Side-chain swaps in a nanobody designed against an NTF2 domain-containing protein

Target, an NTF2 domain-containing protein: MNFNPNFEEIGNAFIQHYYSKFDVQDPAARSSGLSDLYDPMNSYMTFEGVQVKGRDSILQKFAALPFRMIQRAITKTDCQPLPDGSILVAVIGQLKVVSFSF

Starting nanobody (VHH), numbered sequentially rather than by an antibody scheme: EVQLVESGGGLVQTGGSLRLSCTASGSISGFNILGWYRQVPGTQYELVAGITSDGETNYEDSVKGRFTISRDNAKNTLYLQMNSLKPEDTGMYYCAGINFFKLTISWGQGTQVTVSS

This is the structural model for those sequences.
Amino acid sequence: MNFNPNFEEIGNAFIQHYYSKFDVQDPAARSSGLSDLYDPMNSYMTFEGVQVKGRDSILQKFAALPFRMIQRAITKTDCQPLPDGSILVAVIGQLKVVSFSF
Amino acid sequence: EVQLVESGGGLVQTGGSLRLSCTASGSISGFNILGWYRQVPGTQYELVAGITSDGETNYEDSVKGRFTISRDNAKNTLYLQMNSLKPEDTGMYYCAGINFFKLTISWGQGTQVTVSS
Repeated sequence: MNFNPNFEEIGNAFIQHYYSKFDVQDPAARSSGLSDLYDPMNSYMTFEGVQVKGRDSILQKFAALPFRMIQRAITKTDCQPLPDGSILVAVIGQLKVVSFSF
Repeated sequence: EVQLVESGGGLVQTGGSLRLSCTASGSISGFNILGWYRQVPGTQYELVAGITSDGETNYEDSVKGRFTISRDNAKNTLYLQMNSLKPEDTGMYYCAGINFFKLTISWGQGTQVTVSS
């Protein structure tokens, strides 16, 4: 067992960083800012029930989202250390988006 | 392991200013985030300000407009300019560097900031 004793600080900092890259107006900036946070082959992302695998596919999905303004209110960030030294983070909150059509 | 050493704390009157420095024993470019945390005794650590490797900053709401975080990669130094200080800013201030891929955090030893009325 190799639980990370700093799990809460690291997990909270990661979530703030992640959403600072996601909640930008420019879809290209979103994609480029998130790139190094996903594994090339083994990251998965599910959006509206549709699962996407791998960094490039995930970033293409994010670049294609029609979100022009994102307002996020995080209610709770809950960090859990895992036995392999990794950190599982659950985030609950409210999201308001403004989209452009064509 | 990169070691972090803070300086610049002290006693200051309400409305005054302090500049904190955090000097690293090695390159700070390997951290995904550098930040300043503060703790009032009996409370949890609170992130005051953070800065990413590409220069994006974030601040706790209570310090926005008063505090400015910056970094100088050539000097391996992180700064916190604290203006318009209030008694509620009193606490121990820690510099920290986080690597999200290694899941590590390097902490400084802390520097005391005391704001008197």

All structures and binding effects described here were computed, not measured.

1. The first mutant carried Thr52Asp in CDR2 and Phe100Leu in CDR3. In the starting nanobody, Thr52 lay against target His17, and Phe100 covered Ala13, Phe14 and His17 on the same target helix. Predicted binding was stronger, and this mutant became the reference. Asp52 kept the histidine contact and added a salt bridge to target Lys21, while nanobody Glu56 lost its own. Leu100 gave up Ala13, which nanobody Ile33 picked up, and framework Tyr37 engaged target Glu9. A well-placed acid beside the lysine may have helped, although the two swaps were not separated.

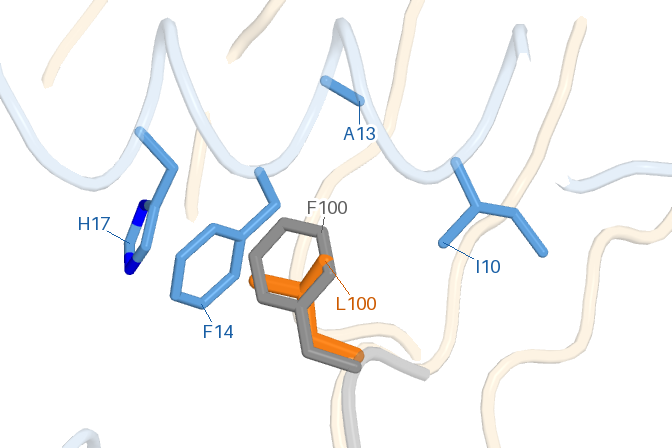
Phe100Leu, with the old side chain gray, the new one orange, and target Ile10, Ala13, Phe14 and His17 blue. In every panel, a dashed line is a polar contact in that particular model; only those that persist from model to model count as bonds in the text.

2. Asp52Glu, Phe101Leu and Leu103Phe were combined. Asp52 paired with target Lys21, Phe101 rested on target Asp36, and Leu103 touched target Ile87 while its backbone hydrogen-bonded to target Asn4. The mutant had weaker predicted binding. Glu52 and Leu101 preserved their positions' contacts, but Phe103 exchanged Ile87 for target Ile10, and nanobody Ile33, Tyr37 and Leu47 lost interactions with the helix. The larger side chains may have shifted the nanobody's seating.

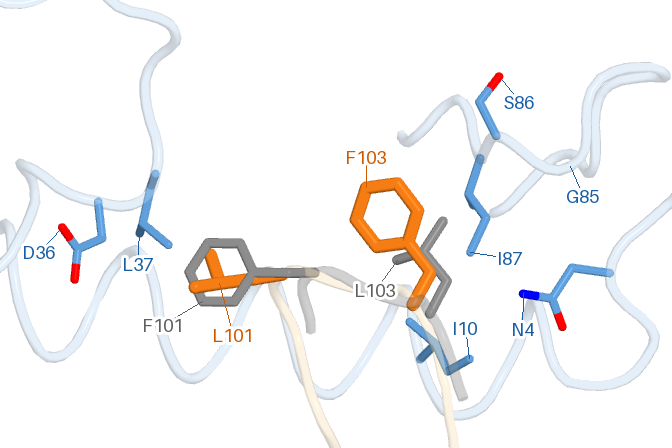
Leu103Phe and Phe101Leu with target Asn4, Ile10, Asp36 and Ile87.

3. Asp52Tyr replaced the acid beside target His17 and Lys21, and Ile105Leu altered a contact with target Asn6 and Ile10. Predicted binding was much weaker. The complex could not be modelled reliably, so its contacts were unknown. Exchanging a salt-bridging carboxylate for a bulky neutral ring was a plausible cause.

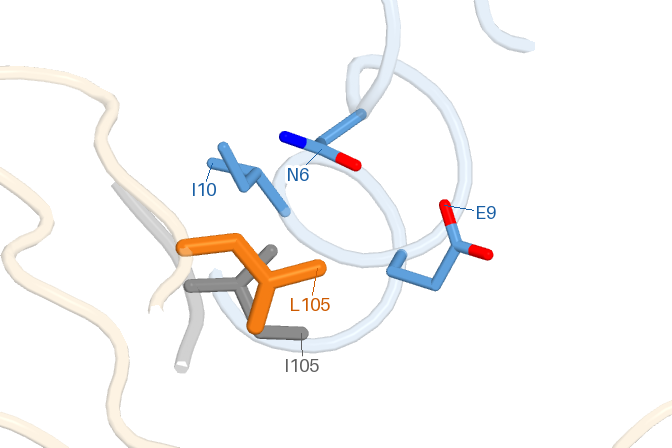
Ile105Leu with target Asn6, Glu9 and Ile10.

4. This mutant paired Asp54Arg with Ile98Val. Asp54 also formed a salt bridge with target Lys21, whereas Ile98 only grazed target Ala13. Binding was predicted to be weaker. Arg54 hydrogen-bonded to the backbone of target Ser32, and Val98 made only marginal contact. Reversing the charge near the lysine probably cost more than was recovered when nanobody Glu56 regained its salt bridge.

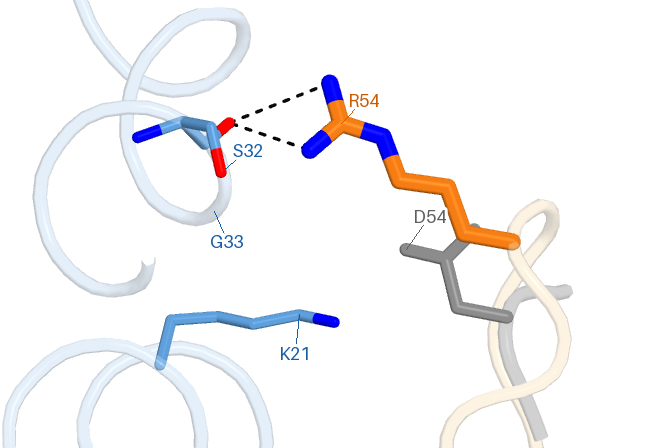
Asp54Arg with target Lys21, Ser32 and Gly33.

5. Asp54Gly, Thr104Ile and Ile105Thr came together. Asp54 paired with target Lys21, Thr104 brushed target Ile10, and Ile105 sat against target Asn6 and Ile10. The result was far weaker predicted binding, with no dependable placement on the target. Loss of the acid and a smaller, more polar side chain at 105 could both have contributed.

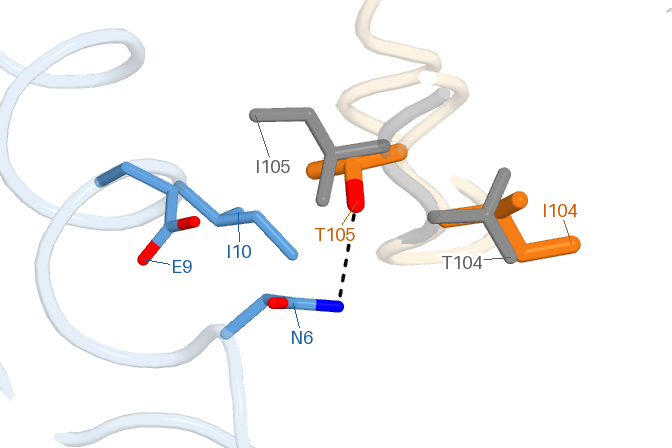
Ile105Thr and Thr104Ile with target Asn6, Glu9 and Ile10.

6. Leu100Phe restored the original ring where leucine touched target Phe14 and His17, and Phe101Gly removed the side chain lying on target Asp36. Predicted binding was about the same, and the reference was kept. Phe100 regained target Ala13, Gly101 made no lasting contact, and nanobody Tyr37 lost target Glu9. The ring at 101 appeared dispensable, unless the swaps offset each other.

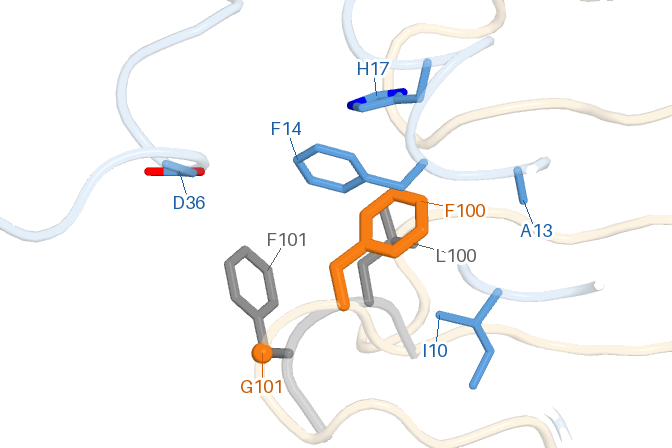
Leu100Phe and Phe101Gly with target Ala13, Phe14, His17 and Asp36.

7. The swaps were Ile33Ala, Phe101Tyr and Leu103Ile. Ile33, in CDR1, lay across target Ala13 and His17, while Phe101 and Leu103 met target Asp36 and Ile87, respectively. Much weaker binding was predicted. Tyr101 added target Leu37 and Ile103 added target Ile10, but Ala33 scarcely reached the helix, and framework Leu47 lost target Ala13 and Gln16. Alanine may have been too small, though the mixed contact changes did not explain so large an effect.

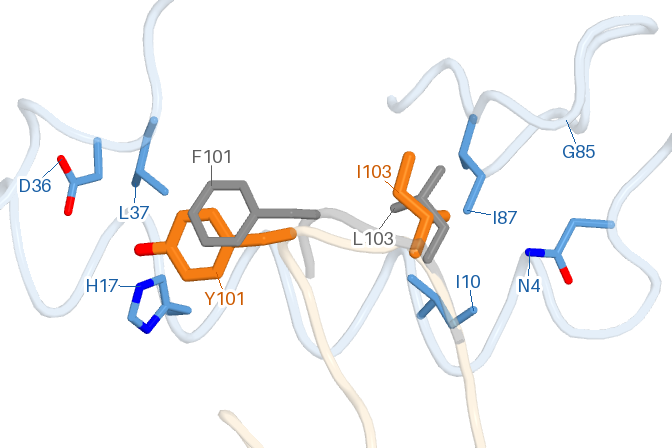
Leu103Ile and Phe101Tyr with target Asn4, Ile10, Asp36, Leu37 and Ile87.

8. Asn58Ser shortened a CDR2 residue resting on target Gln16, and Phe101Tyr added a hydroxyl to the ring on target Asp36. Predicted binding was essentially unchanged, and neither swap was carried forward. Ser58 hydrogen-bonded to Gln16, and Tyr101 to the Asp36 backbone. Trading packing for hydrogen bonds seemed an even exchange, perhaps because polar groups must first shed water.

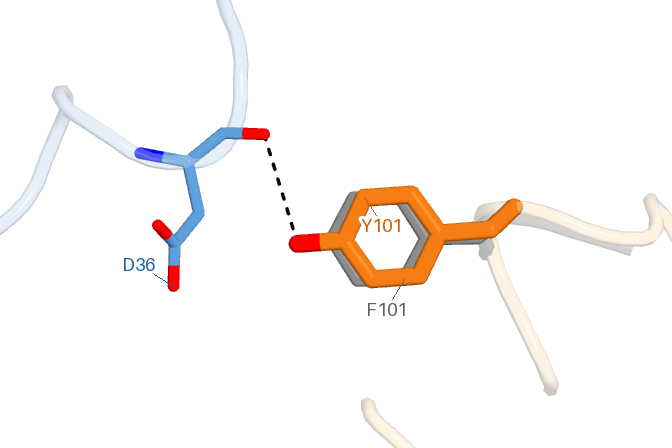
Phe101Tyr with target Asp36.

9. Asp52Gly, Asn58Gln and Ile105Leu changed, respectively, a partner of target Lys21, a contact with target Gln16, and a contact with target Asn6 and Ile10. Predicted binding became far weaker. Neither Gly52 nor Gln58 held onto the target, although Leu105 kept its neighbours and added target Glu9. The lost CDR2 interactions, including the salt bridge, offered the likeliest explanation.

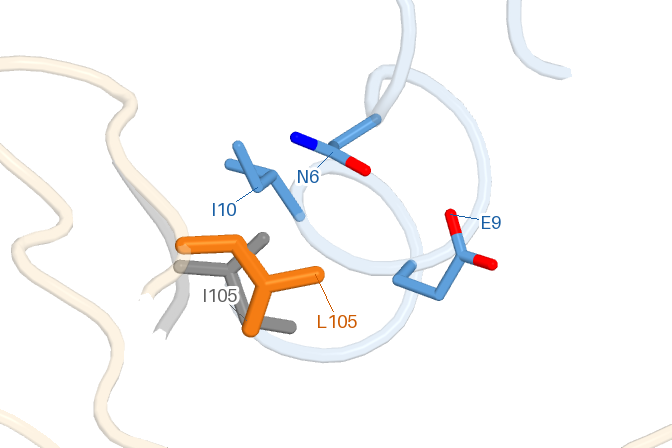
Ile105Leu beside target Asn6, Glu9 and Ile10.

10. Glu56Tyr was paired with Leu103Met. Glu56 lay just within reach of target Lys21, and Leu103 touched Ile87 on a target strand. The mutant was weaker in predicted binding. Tyr56 settled against Lys21, and Met103 added target Ser86 while keeping the earlier contacts. These gains did not explain the outcome, though removing negative charge near the lysine may have mattered.

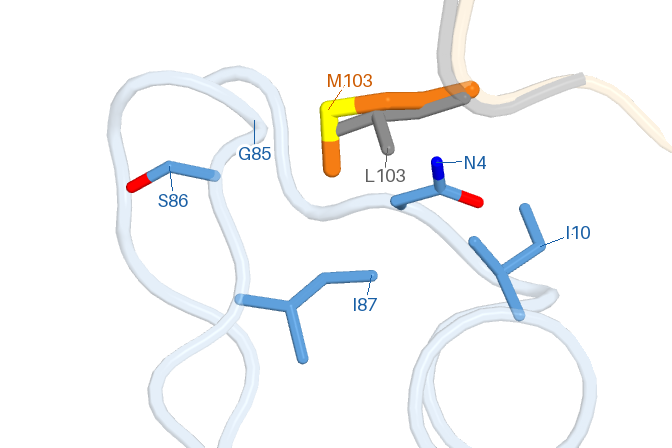
Leu103Met with target Asn4, Ile10, Ser86 and Ile87.

11. Glu56Asn altered the glancing contact with target Lys21, and Leu100Lys replaced the leucine on target Phe14 and His17. Binding was predicted to be much weaker, and no trustworthy arrangement of the complex emerged. Burying a charge against this largely nonpolar patch was probably unfavorable, though an acid was also lost.

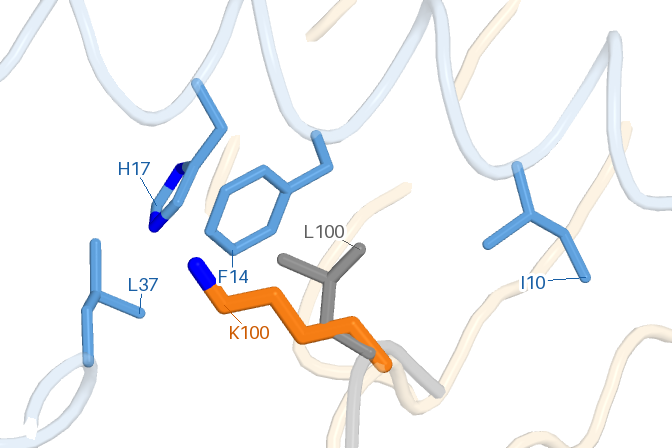
Leu100Lys, overlaid on the reference pose, with target Ile10, Phe14, His17 and Leu37.

12. Asp52Ala and Glu56Ser replaced acids near target Lys21, while Leu100Arg changed the contact with target Phe14 and His17. Far weaker predicted binding followed, and the nanobody's position was uncertain. The mutant presumably suffered both from losing a salt bridge and from placing a charge where leucine or phenylalanine had fitted.

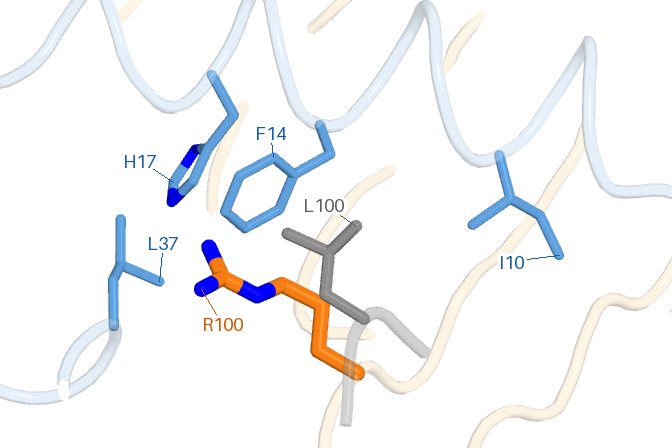
Leu100Arg, overlaid on the reference pose, with target Ile10, Phe14, His17 and Leu37.

13. Gly30Ser, Ile33Val and Ile105Met were combined. Gly30, in CDR1, had no stable target contact, Ile33 touched target Ala13 and His17, and Ile105 touched target Asn6 and Ile10. Predicted binding was stronger, making this mutant the new reference. Ser30 stayed unengaged and Val33 only skimmed Ala13, but Met105 spanned target Asn6, Glu9 and Ile10. In the nanobody, Leu100 gained Ala13 and Trp107 hydrogen-bonded to Asn6, while Tyr37 and Leu47 lost interactions. Flexible methionine may have suited this surface, but similar shifts occurred in mutant 7, so contacts alone did not explain the gain.

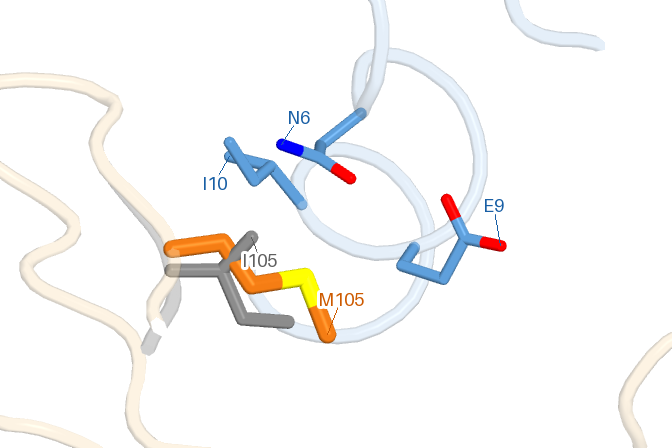
Ile105Met with target Asn6, Glu9 and Ile10.

14. This mutant carried Asp54Thr, Asn58Arg and Thr104Tyr. Asp54 paired with target Lys21, while Asn58 and Thr104 lightly touched target Gln16 and Ile10, respectively. Weaker binding was predicted. Arg58 lay along Gln16 and hydrogen-bonded to it, Tyr104 remained peripheral, and Thr54 hardly reached Lys21. The lost salt bridge probably outweighed the new hydrogen bonds.

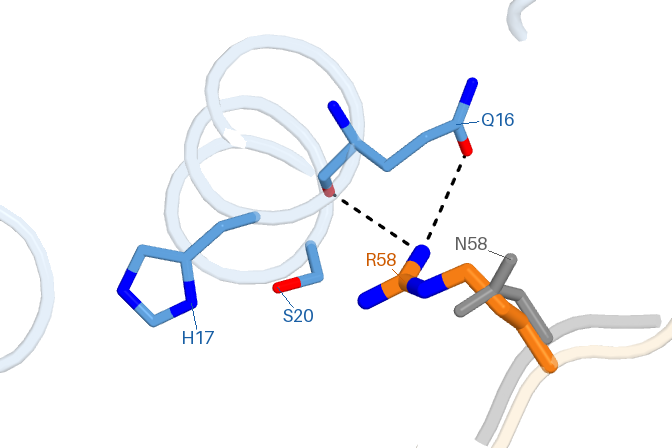
Asn58Arg with target Gln16, His17 and Ser20.

15. Phe101Tyr, Thr104Ser and Met105Phe all fell in CDR3. Phe101 rested on target Asp36 and Leu37, Thr104 grazed target Ile10, and Met105 covered target Asn6, Glu9 and Ile10. Predicted binding was much weaker. The new residues kept those contacts, but framework Trp107 lost both Asn6 and Glu9. A rigid ring at 105 may have displaced the nearby tryptophan.

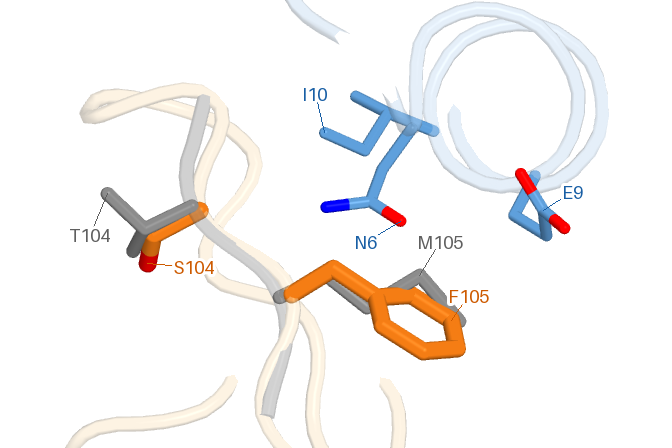
Met105Phe and Thr104Ser with target Asn6, Glu9 and Ile10.

16. The swaps were Ile98Leu, Phe101Tyr and Leu103Ala. Ile98 touched target Ile10, Phe101 met target Asp36 and Leu37, and the Leu103 backbone hydrogen-bonded to target Asn4. The combination gave weaker predicted binding. All these contacts persisted and so offered no explanation, though alanine's smaller nonpolar surface may have played a part.

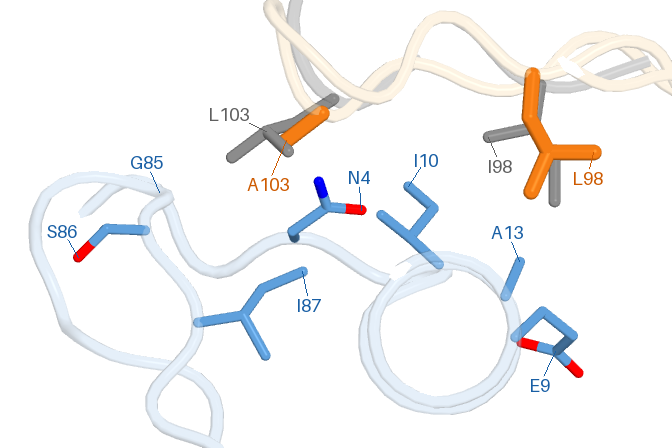
Leu103Ala and Ile98Leu with target Asn4, Ile10, Ala13 and Ile87.

17. Phe101Asn replaced the ring on target Asp36 and Leu37, and Met105Tyr replaced the side chain across target Asn6, Glu9 and Ile10. Predicted binding was far weaker, and the nanobody could not be placed with confidence. Together with mutant 15, this suggested that aromatic rings fitted poorly at 105, although polar Asn101 could also have contributed.

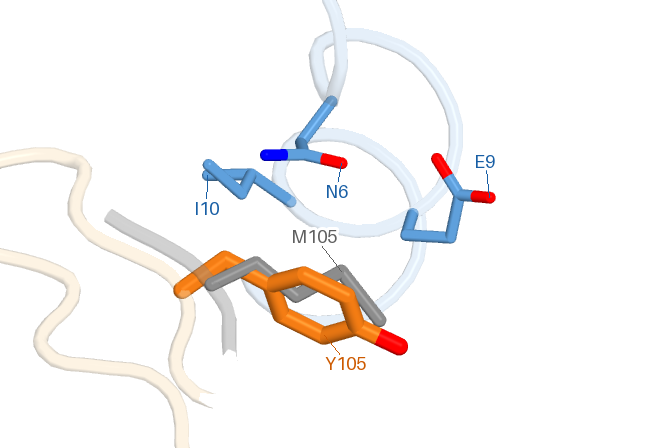
Met105Tyr with target Asn6, Glu9 and Ile10.

18. Asp54Thr changed a salt-bridge partner of target Lys21, and Leu103Phe enlarged the residue whose backbone bonded to target Asn4. Binding was predicted to be weaker. Phe103 kept the backbone bond, and Thr54 hydrogen-bonded to Lys21. A neutral hydroxyl was probably an incomplete substitute for the carboxylate.

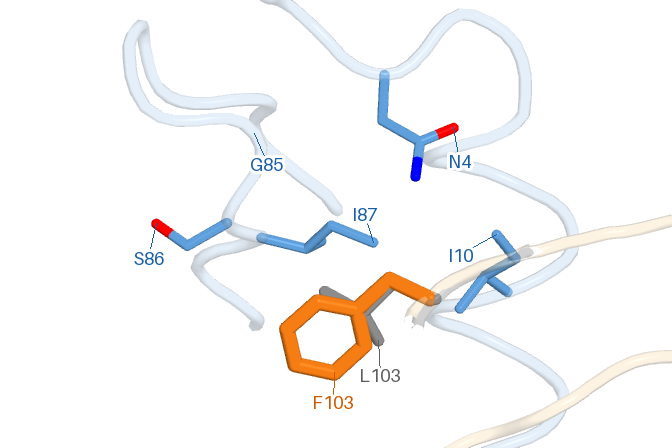
Leu103Phe with target Asn4, Ile10, Ser86 and Ile87.

Mutant 13 was the best design overall, differing from the start by Gly30Ser, Ile33Val, Thr52Asp, Phe100Leu and Ile105Met. Its predicted binding was much stronger than that of the starting nanobody, and its interface was modelled with moderate confidence.

Final nanobody: EVQLVESGGGLVQTGGSLRLSCTASGSISSFNVLGWYRQVPGTQYELVAGIDSDGETNYEDSVKGRFTISRDNAKNTLYLQMNSLKPEDTGMYYCAGINLFKLTMSWGQGTQVTVSS

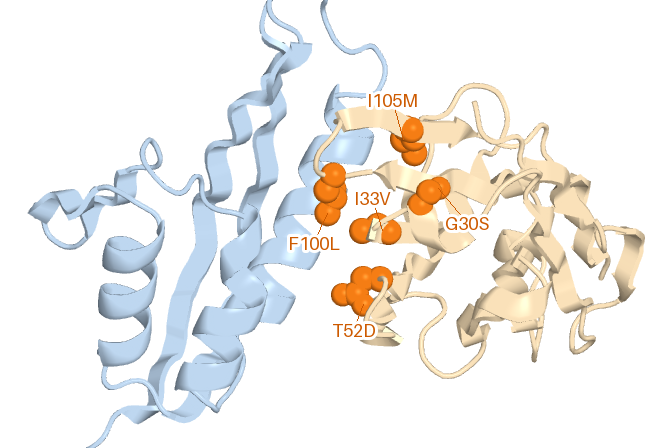
The final complex, with the target pale blue, the nanobody pale orange, and side chains differing from the start as orange spheres.

No swap was tested alone, so preferences at single positions remained inferences. The predictions favored a nanobody that followed the target helix from Glu9 to Lys21, with short acids at 52 and 54 pairing with the lysine. Every mutant that replaced either aspartate had weaker predicted binding. In CDR3, they favored a nonpolar residue such as leucine at 100 against target Ala13, Phe14 and His17, isoleucine at 98 against target Ile10, and flexible methionine at 105 across target Asn6, Glu9 and Ile10, supported by framework Tyr37 and Trp107. Leucine was preferred at 103, although its backbone bond to target Asn4 survived other side chains. Position 101 was more forgiving, accepting glycine or tyrosine in some combinations. The predictions disfavored removing acids near target Lys21, placing a positive charge at 100, and putting an aromatic ring at 105.